User: The target is inositol monophosphatase from Sphingomonadaceae, possibly a single domain of it.

Target sequence: MSKIHLVFGGRVKDPRGLDFEDLGQIDVVGFFADYKAAEKAWRGAAQRTVDDAEMKYVVVHLHKLLEPELG

Starting nanobody, numbered sequentially along the chain: QVQLQESGGGSVQAGGSLTLSCAASGYLENLLLMGWFRQAPGKENEGVAAIVPASGRATYADSVKGRFTISRDNAKDTVYLRMNSLKPEDTAIYYCASLHIDPRRPAVLYYWGQGTQVTVSS

Backbone model:
């Protein structure tokens, strides 16, 4: 059973949230079927940007859902 | 609410090409990403390609790199998936999705289209 894992990141205004400063600067890292692969990619991206405290990377789990999402 | 309308699916012979379209409408604020996902009979969902509409930056699944291209037309709020060198293994229902930042909490919201069938015969 695989879930789609999407890893992306960008500069955030508040490190406690997902308040990205500029959606044109989002770094889309990739899709991963395996959570371990997604976690490794996420850690790698975070480590490569360690000198930029405002950069935040996240893993989003995507499932096929009926519309509207969270309705 | 967001509505996504896919089009462009159909049947082709192996080696052929198709271009899928996904037009987004409704409340498109905080749009982060648009992308294509697919599900073949008896298989799990897989991501195909995604694009950041604000920049045009894209990512692809390894299985489609070099054959598929995602692009956008922001004036029409539409993304395209150009599929070349199609293989029978590409046969699936292809779904468009949009991902948004929820303005009320630190969360991602996403919406799916109804899907469009692509059939590649050998």
């Amino acid at each position: 059973m695989s879930k789609i894992h999407l890893v992306f990141g960008g500069r955030v205004k508040d490190p406690r949230g997902l308040d990205f400063e500029d959606l044109g600067q989002i770094d889309v890292v990739g899709f991963f079927a395996d959570y371990k692969a997604a976690e490794k990619a996420w850690r790698g991206a975070a480590q490569r940007t360690v000198d930029d405290a405002e950069m935040k990377y996240v893993v989003v789990h995507l499932h096929k859902l009926l519309e509207p999402e969270l309705g | 609410q967001v509505q996504l309308q896919e089009s462009g699916g159909g049947s082709v012979q192996a080696g052929g090409s198709l271009t899928l379209s996904c037009a987004a409408s409704g409340y498109l604020e905080n749009l982060l990403l648009m992308g294509w996902f697919r599900q073949a009979p008896g298989k799990e969902n897989e991501g195909v390609a995604a694009i950041v509409p604000a920049s045009g930056r894209a990512t692809y699944a390894d299985s489609v790199k070099g054959r598929f291209t995602i692009s956008r037309d922001n004036a029409k709020d539409t993304v395209y998936l150009r599929m070349n060198s199609l293989k029978p293994e590409d046969t699936a229902i292809y779904y468009c999705a949009s991902l948004h930042i929820d303005p009320r909490r630190p969360a991602v919201l996403y919406y799916w289209g109804q899907g469009t069938q692509v059939t590649v015969s050998s």

Model: All structures and outcomes here are computed predictions, untested by experiment.

User: My colleague thinks the L32D, L33A, Y111G variant binds more poorly than the starting design. Is that so?

Model: Yes, predicted binding is far worse. In CDR1, Leu32 rests against the target's Phe8 and Ile26, and Leu33 against its Leu6 and Val28, while Tyr111 in CDR3 has no stable contact. The variant has no reliable pose. Offering a charge and a tiny side chain to this hydrophobic patch is a plausible cause.

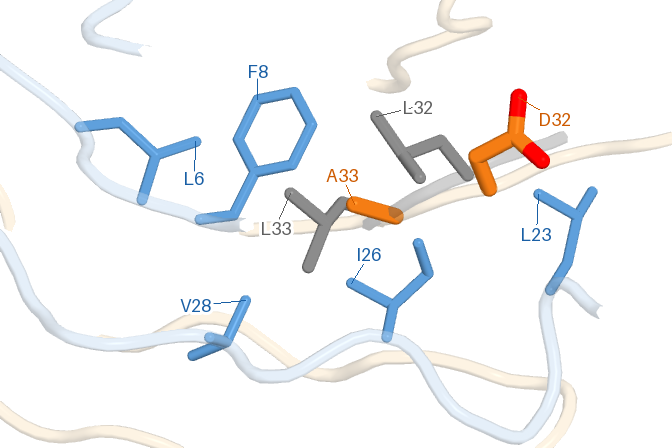
L32D and L33A laid onto the earlier design's pose near target Leu6, Phe8, Ile26 and Val28, with old side chains gray, new ones orange and target residues blue. Throughout, dashed lines are the polar contacts of just the one model drawn; only those that persist from model to model count as bonds in the text.

User: What is the net effect of V52L, P106N and Y110D?

Model: A predicted gain, so this becomes the working design. Leu52 in CDR2 keeps valine's contacts with target Ile26 and Val28. In CDR3, Asn106 still meets target Gly17 and adds a hydrogen bond to the Leu18 backbone, which proline cannot donate. Asp110 trades tyrosine's packing on target Leu62 and Leu65 for contact with His63, including a backbone hydrogen bond. The new bonds may help, but no change is tested alone.

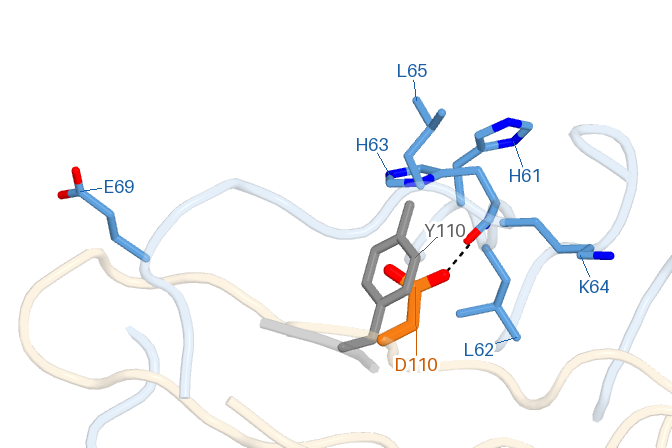
Y110D beside target Leu62, His63 and Leu65.

User: What do L31I, L32N and D110Y do to binding?

Model: They weaken it greatly in the prediction. In CDR1, Ile31 loses leucine's faint touch on target Leu23, and Asn32 leaves Phe8 and Ile26 for Leu23. Tyr110 exchanges target His63 for packing on Leu62 and a bond to the His61 backbone. A polar residue at 32 probably serves the hydrophobic patch poorly.

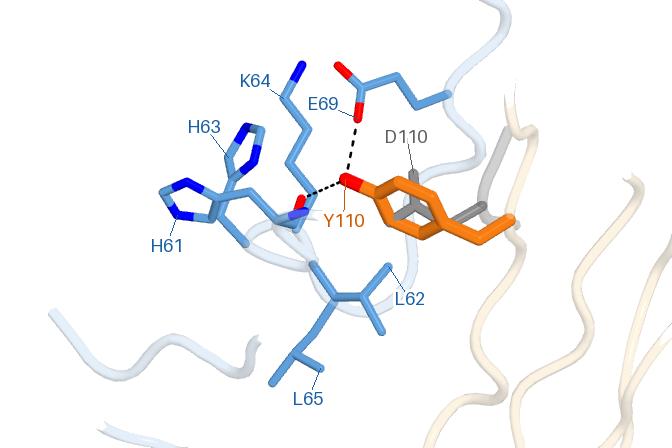
D110Y beside target His61, Leu62 and His63.

User: Tell me whether L32I, L33Y and N106D leave binding better or worse.

Model: Worse, as modelled. Ile32 keeps target Phe8 but swaps Ile26 for Leu23. Tyr33 lies on target Phe31, as Leu33 does in the working design, but the binder's Ala50 loses that ring. Asp106 retains asparagine's contacts with target Gly17 and Leu18. Shape may matter in CDR1, since even leucine's isomer packs differently.

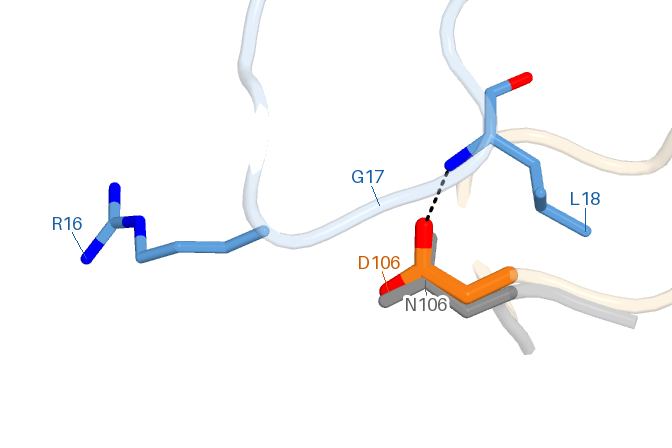
N106D beside target Arg16, Gly17 and Leu18.

User: True or false: the L52I, L109P, D110F variant would outperform the working design.

Model: False, they are predicted to roughly tie, and the working design stays. Ile52 holds the same target residues, Ile26 and Val28, and CDR3 position 109 has no lasting contact either way. Phe110 gives up target His63 for Leu62 and Leu65, so hydrophobic packing may offset the lost hydrogen bond.

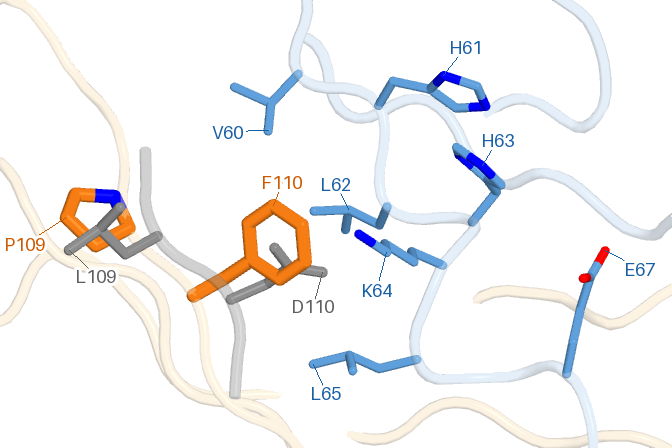
D110F and L109P near target Leu62, His63 and Leu65.

User: Is the L99I, P103T, D110V variant predicted to be the better binder?

Model: Yes, and it becomes the working design. In CDR3, Ile99 keeps target Leu62 and also reaches Leu6. Thr103 brushes target Leu18 and Asp19, where proline had no stable contact, and Val110 leaves His63 for Leu62. In the framework, Gln39 gains a hydrogen bond to target Ser2, and Trp112 meets Ile4. Compact branched side chains seem to suit the surface around Leu62.

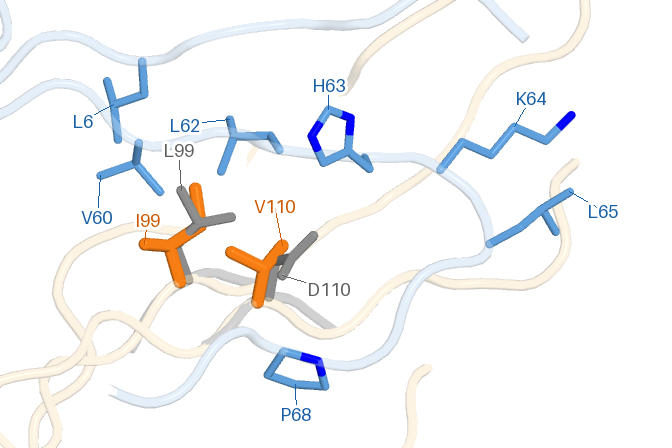
D110V and L99I near target Leu6, Leu62 and His63.

User: My colleague expects I99L, T103P, N106P and V110Y to bind more poorly than the working design. Do you agree?

Model: Yes, much more poorly by prediction. These restore the starting CDR3, and the pose shifts. Leu99 loses target Leu6 and only grazes Val60 and Leu62, Pro103 just brushes Asp19, and Pro106 loses the bond to Leu18. Tyr110 adds target Leu65, but framework contacts with Ser2, Ile4 and Ala33 disappear. The earlier CDR3 changes appear to matter as a group.

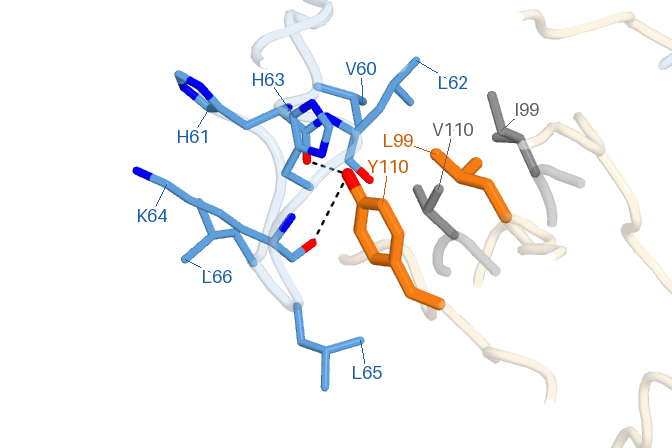
V110Y and I99L near target Val60, Leu62 and Leu65.

User: What is the net effect on binding of L32T, S55D, I99A and A107V?

Model: A large predicted loss. Leu32 covers target Phe8 and Ile26, Ser55 in CDR2 meets Gly24, Ile99 covers Leu6 and Leu62, and Ala107 in CDR3 skims Leu18. With the changes, no dependable pose emerges. Shrinking the hydrophobic side chains at 32 and 99 together may remove too much packing.

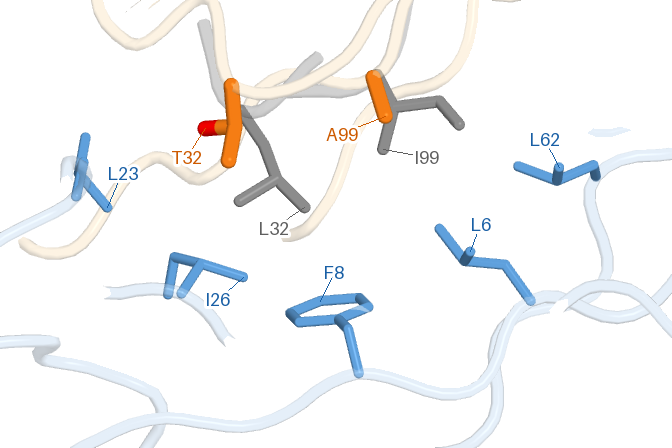
L32T and I99A near target Leu6, Phe8, Ile26 and Leu62.

User: What do L52F, I101L, L109R and Y111D do?

Model: They sharply weaken predicted binding. Phe52 keeps target Val28 but loses Ile26. In CDR3, Ile101 spans target Phe8, Leu18 and Phe20, whereas Leu101 holds only Phe20. Positions 109 and 111 stay without stable contacts. Both replacements at the interface are hydrophobic, which suggests that fit counts as well as chemistry.

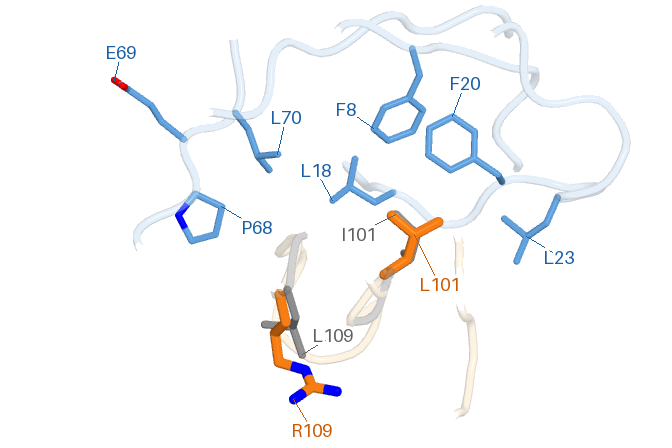
I101L and L109R, with target Phe8, Leu18, Phe20 and Glu69.

User: Is binding better or worse with L52I, R105S and V110Y?

Model: Far worse, in the prediction. Ile52 keeps target Ile26 and Val28, and CDR3 position 105 has no steady partner before or after. Tyr110 keeps target Leu62 and adds a bond to the His63 backbone. Elsewhere, the binder's Glu44, Ala54 and Val108 lose target Ala33, Leu23 and Phe8, respectively. The changed residues' own contacts do not explain the drop.

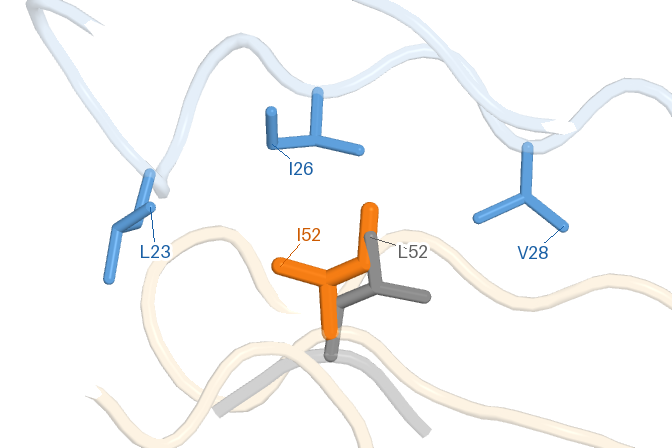
L52I beside target Leu23, Ile26 and Val28.

User: True or false: L31H, A58T, H100Y and A107S would together outperform the working design.

Model: True, by prediction, and this is the new working design. His31 only skims target Leu23, and Ser107 only skims Leu18, like the residues they replace. Position 58 in CDR2 and position 100 in CDR3 have no stable contact either way. The gains lie elsewhere: the binder's Gln39 bonds to the target's Ser2 backbone, Thr103 settles on Asp19, and Val110 reaches Leu65. The effect may be indirect, through loop shape.

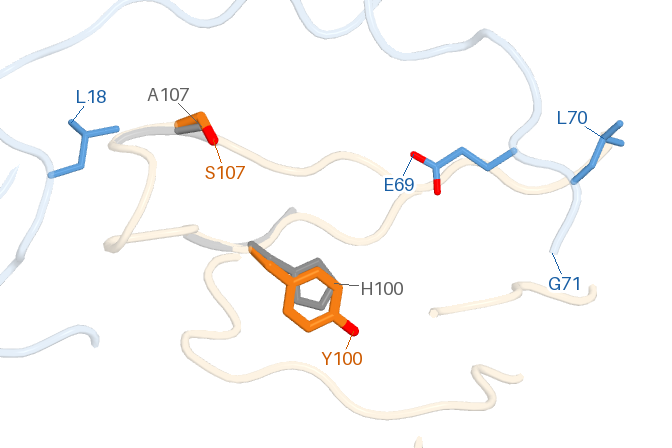
A107S and H100Y, with target Leu18, Glu69 and Leu70.

User: Is the R57Y, I101V, V108I variant predicted to bind better?

Model: No, far worse. Tyr57 in CDR2 lies on target Val28, where arginine grazed Gly24 through Ile26. Val101 loses target Phe8, while Ile108 in CDR3 extends from Val60 to Phe8, Leu18 and Val58. The binder's Gln39 and Asn45 lose their bonds to the target's Ser2 backbone. Extra packing at 108 apparently does not make up for these losses.

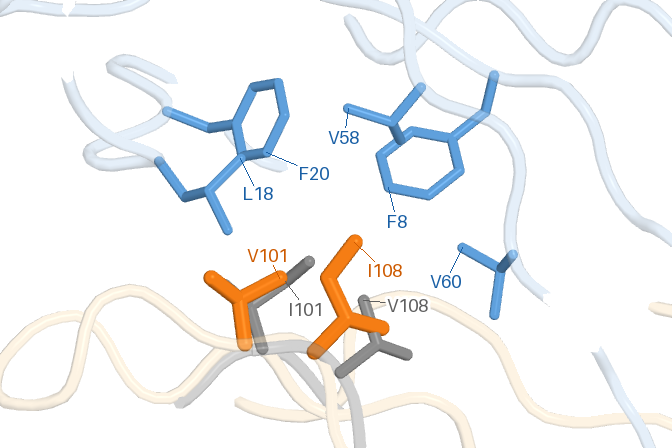
V108I and I101V among target Phe8, Leu18, Phe20, Val58 and Val60.

User: My colleague thinks I101F, V108L and Y111F would bind more poorly. Is that true?

Model: Yes, the predicted drop is large. Phe101 keeps target Leu18 and meets Asp19, but abandons Phe8 and Phe20. Leu108 adds target Phe8 to Val60, position 111 still has no stable contact, and Asn106 loses target Gly17. The ring may be too bulky for the space isoleucine fills.

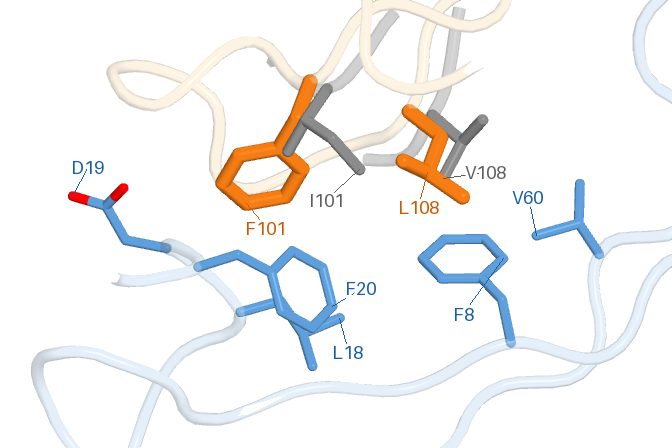
V108L and I101F among target Phe8, Leu18, Asp19, Phe20 and Val60.

User: What is the net effect of N30Q, S55P, R57S and T59I?

Model: A large loss in modelled binding. Gln30 in CDR1 sits more firmly on target Leu23, and Ile59 in CDR2 trades a faint touch on Phe31 for Val28. Pro55 and Ser57, however, lose their hold around target Gly24, Leu52 loses Ile26, and the bonds to the Ser2 backbone vanish. Proline may reshape CDR2, though its role is not isolated.

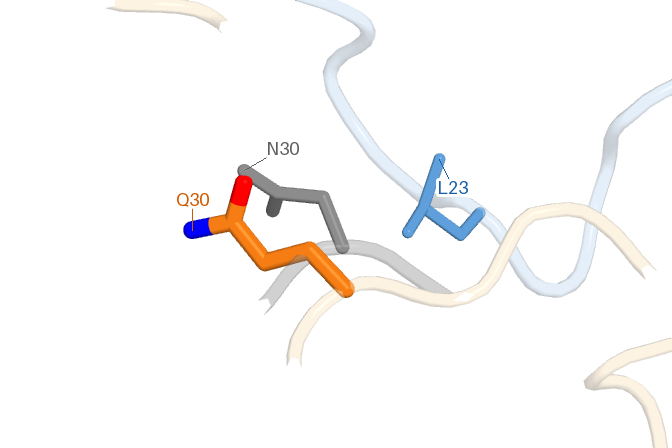
N30Q beside target Leu23.

User: What do N30D, L52R, T103E and Y111Q do to binding?

Model: They are predicted to weaken it greatly. Asp30 still grazes target Leu23, and position 111 remains without a steady partner. Arg52 keeps target Ile26 and Val28 but brings a charge to a hydrophobic spot. Glu103 replaces threonine's packing on target Asp19 with a nearby like charge. Either mismatch could contribute, and the bonds to the target's Ser2 backbone are lost too.

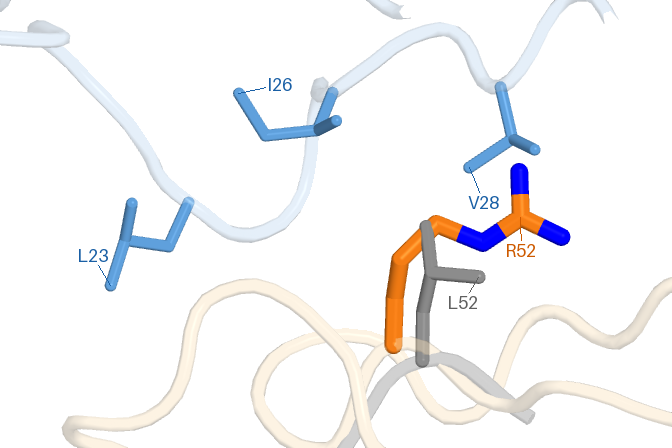
L52R beside target Leu23, Ile26 and Val28.

User: Tell me whether L52I, Y100H, T103P and N106P leave binding better or worse.

Model: Far worse, as computed. Ile52 keeps target Ile26 and Val28, and position 100 has no stable contact either way. Pro103 loses target Asp19, while Pro106 touches Leu18 but loses its hydrogen bond and Gly17. The pose shifts, and the binder's Leu33 leaves target Phe31. As in step 7, prolines at 103 and 106 may hold CDR3 in a less suitable shape.

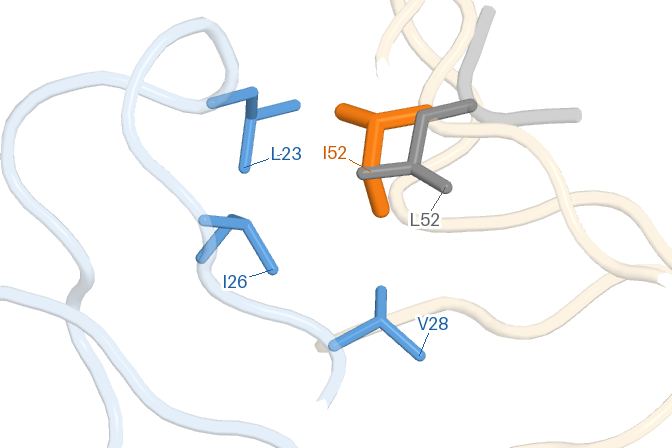
L52I with target Leu23, Ile26 and Val28.

User: Which design is best overall, and what does this target want?

Model: The working design from step 11, which has a confidently modelled interface and is predicted to bind far better than the start. It carries L31H, V52L, A58T, L99I, H100Y, P103T, P106N, A107S and Y110V.

Final sequence: QVQLQESGGGSVQAGGSLTLSCAASGYLENHLLMGWFRQAPGKENEGVAAILPASGRTTYADSVKGRFTISRDNAKDTVYLRMNSLKPEDTAIYYCASIYIDTRRNSVLVYWGQGTQVTVSS

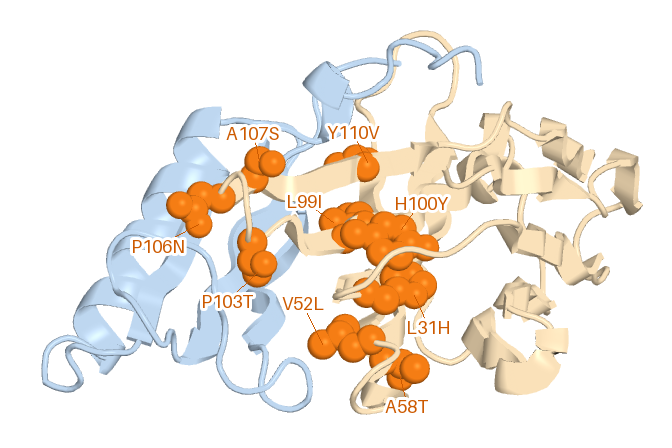
The final complex, with the target pale blue, the binder pale orange and side chains that differ from the start as orange spheres.

Every step combines changes, so preferences at single positions are inferences. The predictions favor well-fitted aliphatic side chains on the target's hydrophobic surface: Leu32 on Phe8 and Ile26, Leu33 on Phe31, Leu52 on Ile26 and Val28, and Ile101 across Phe8, Leu18 and Phe20. Compact Ile99, Val108 and Val110 suit the target's Val60, Leu62 and Leu65, although position 110 also accommodates aspartate or phenylalanine.

At the edges, they favor small neutral polar residues, with Ser55 on target Gly24, Thr103 on Asp19 and Asn106 bonded to the Leu18 backbone. They also favor preserving the framework contacts, with Phe37 and Trp112 on target Ile4 and Leu62, and Gln39 and Asn45 bonded to Ser2.

They disfavor polar or charged residues at binder positions 32 and 52, a negative charge facing target Asp19, and prolines at 103 and 106. Even conservative swaps of Leu32 or Ile101 appear only in variants predicted to bind worse.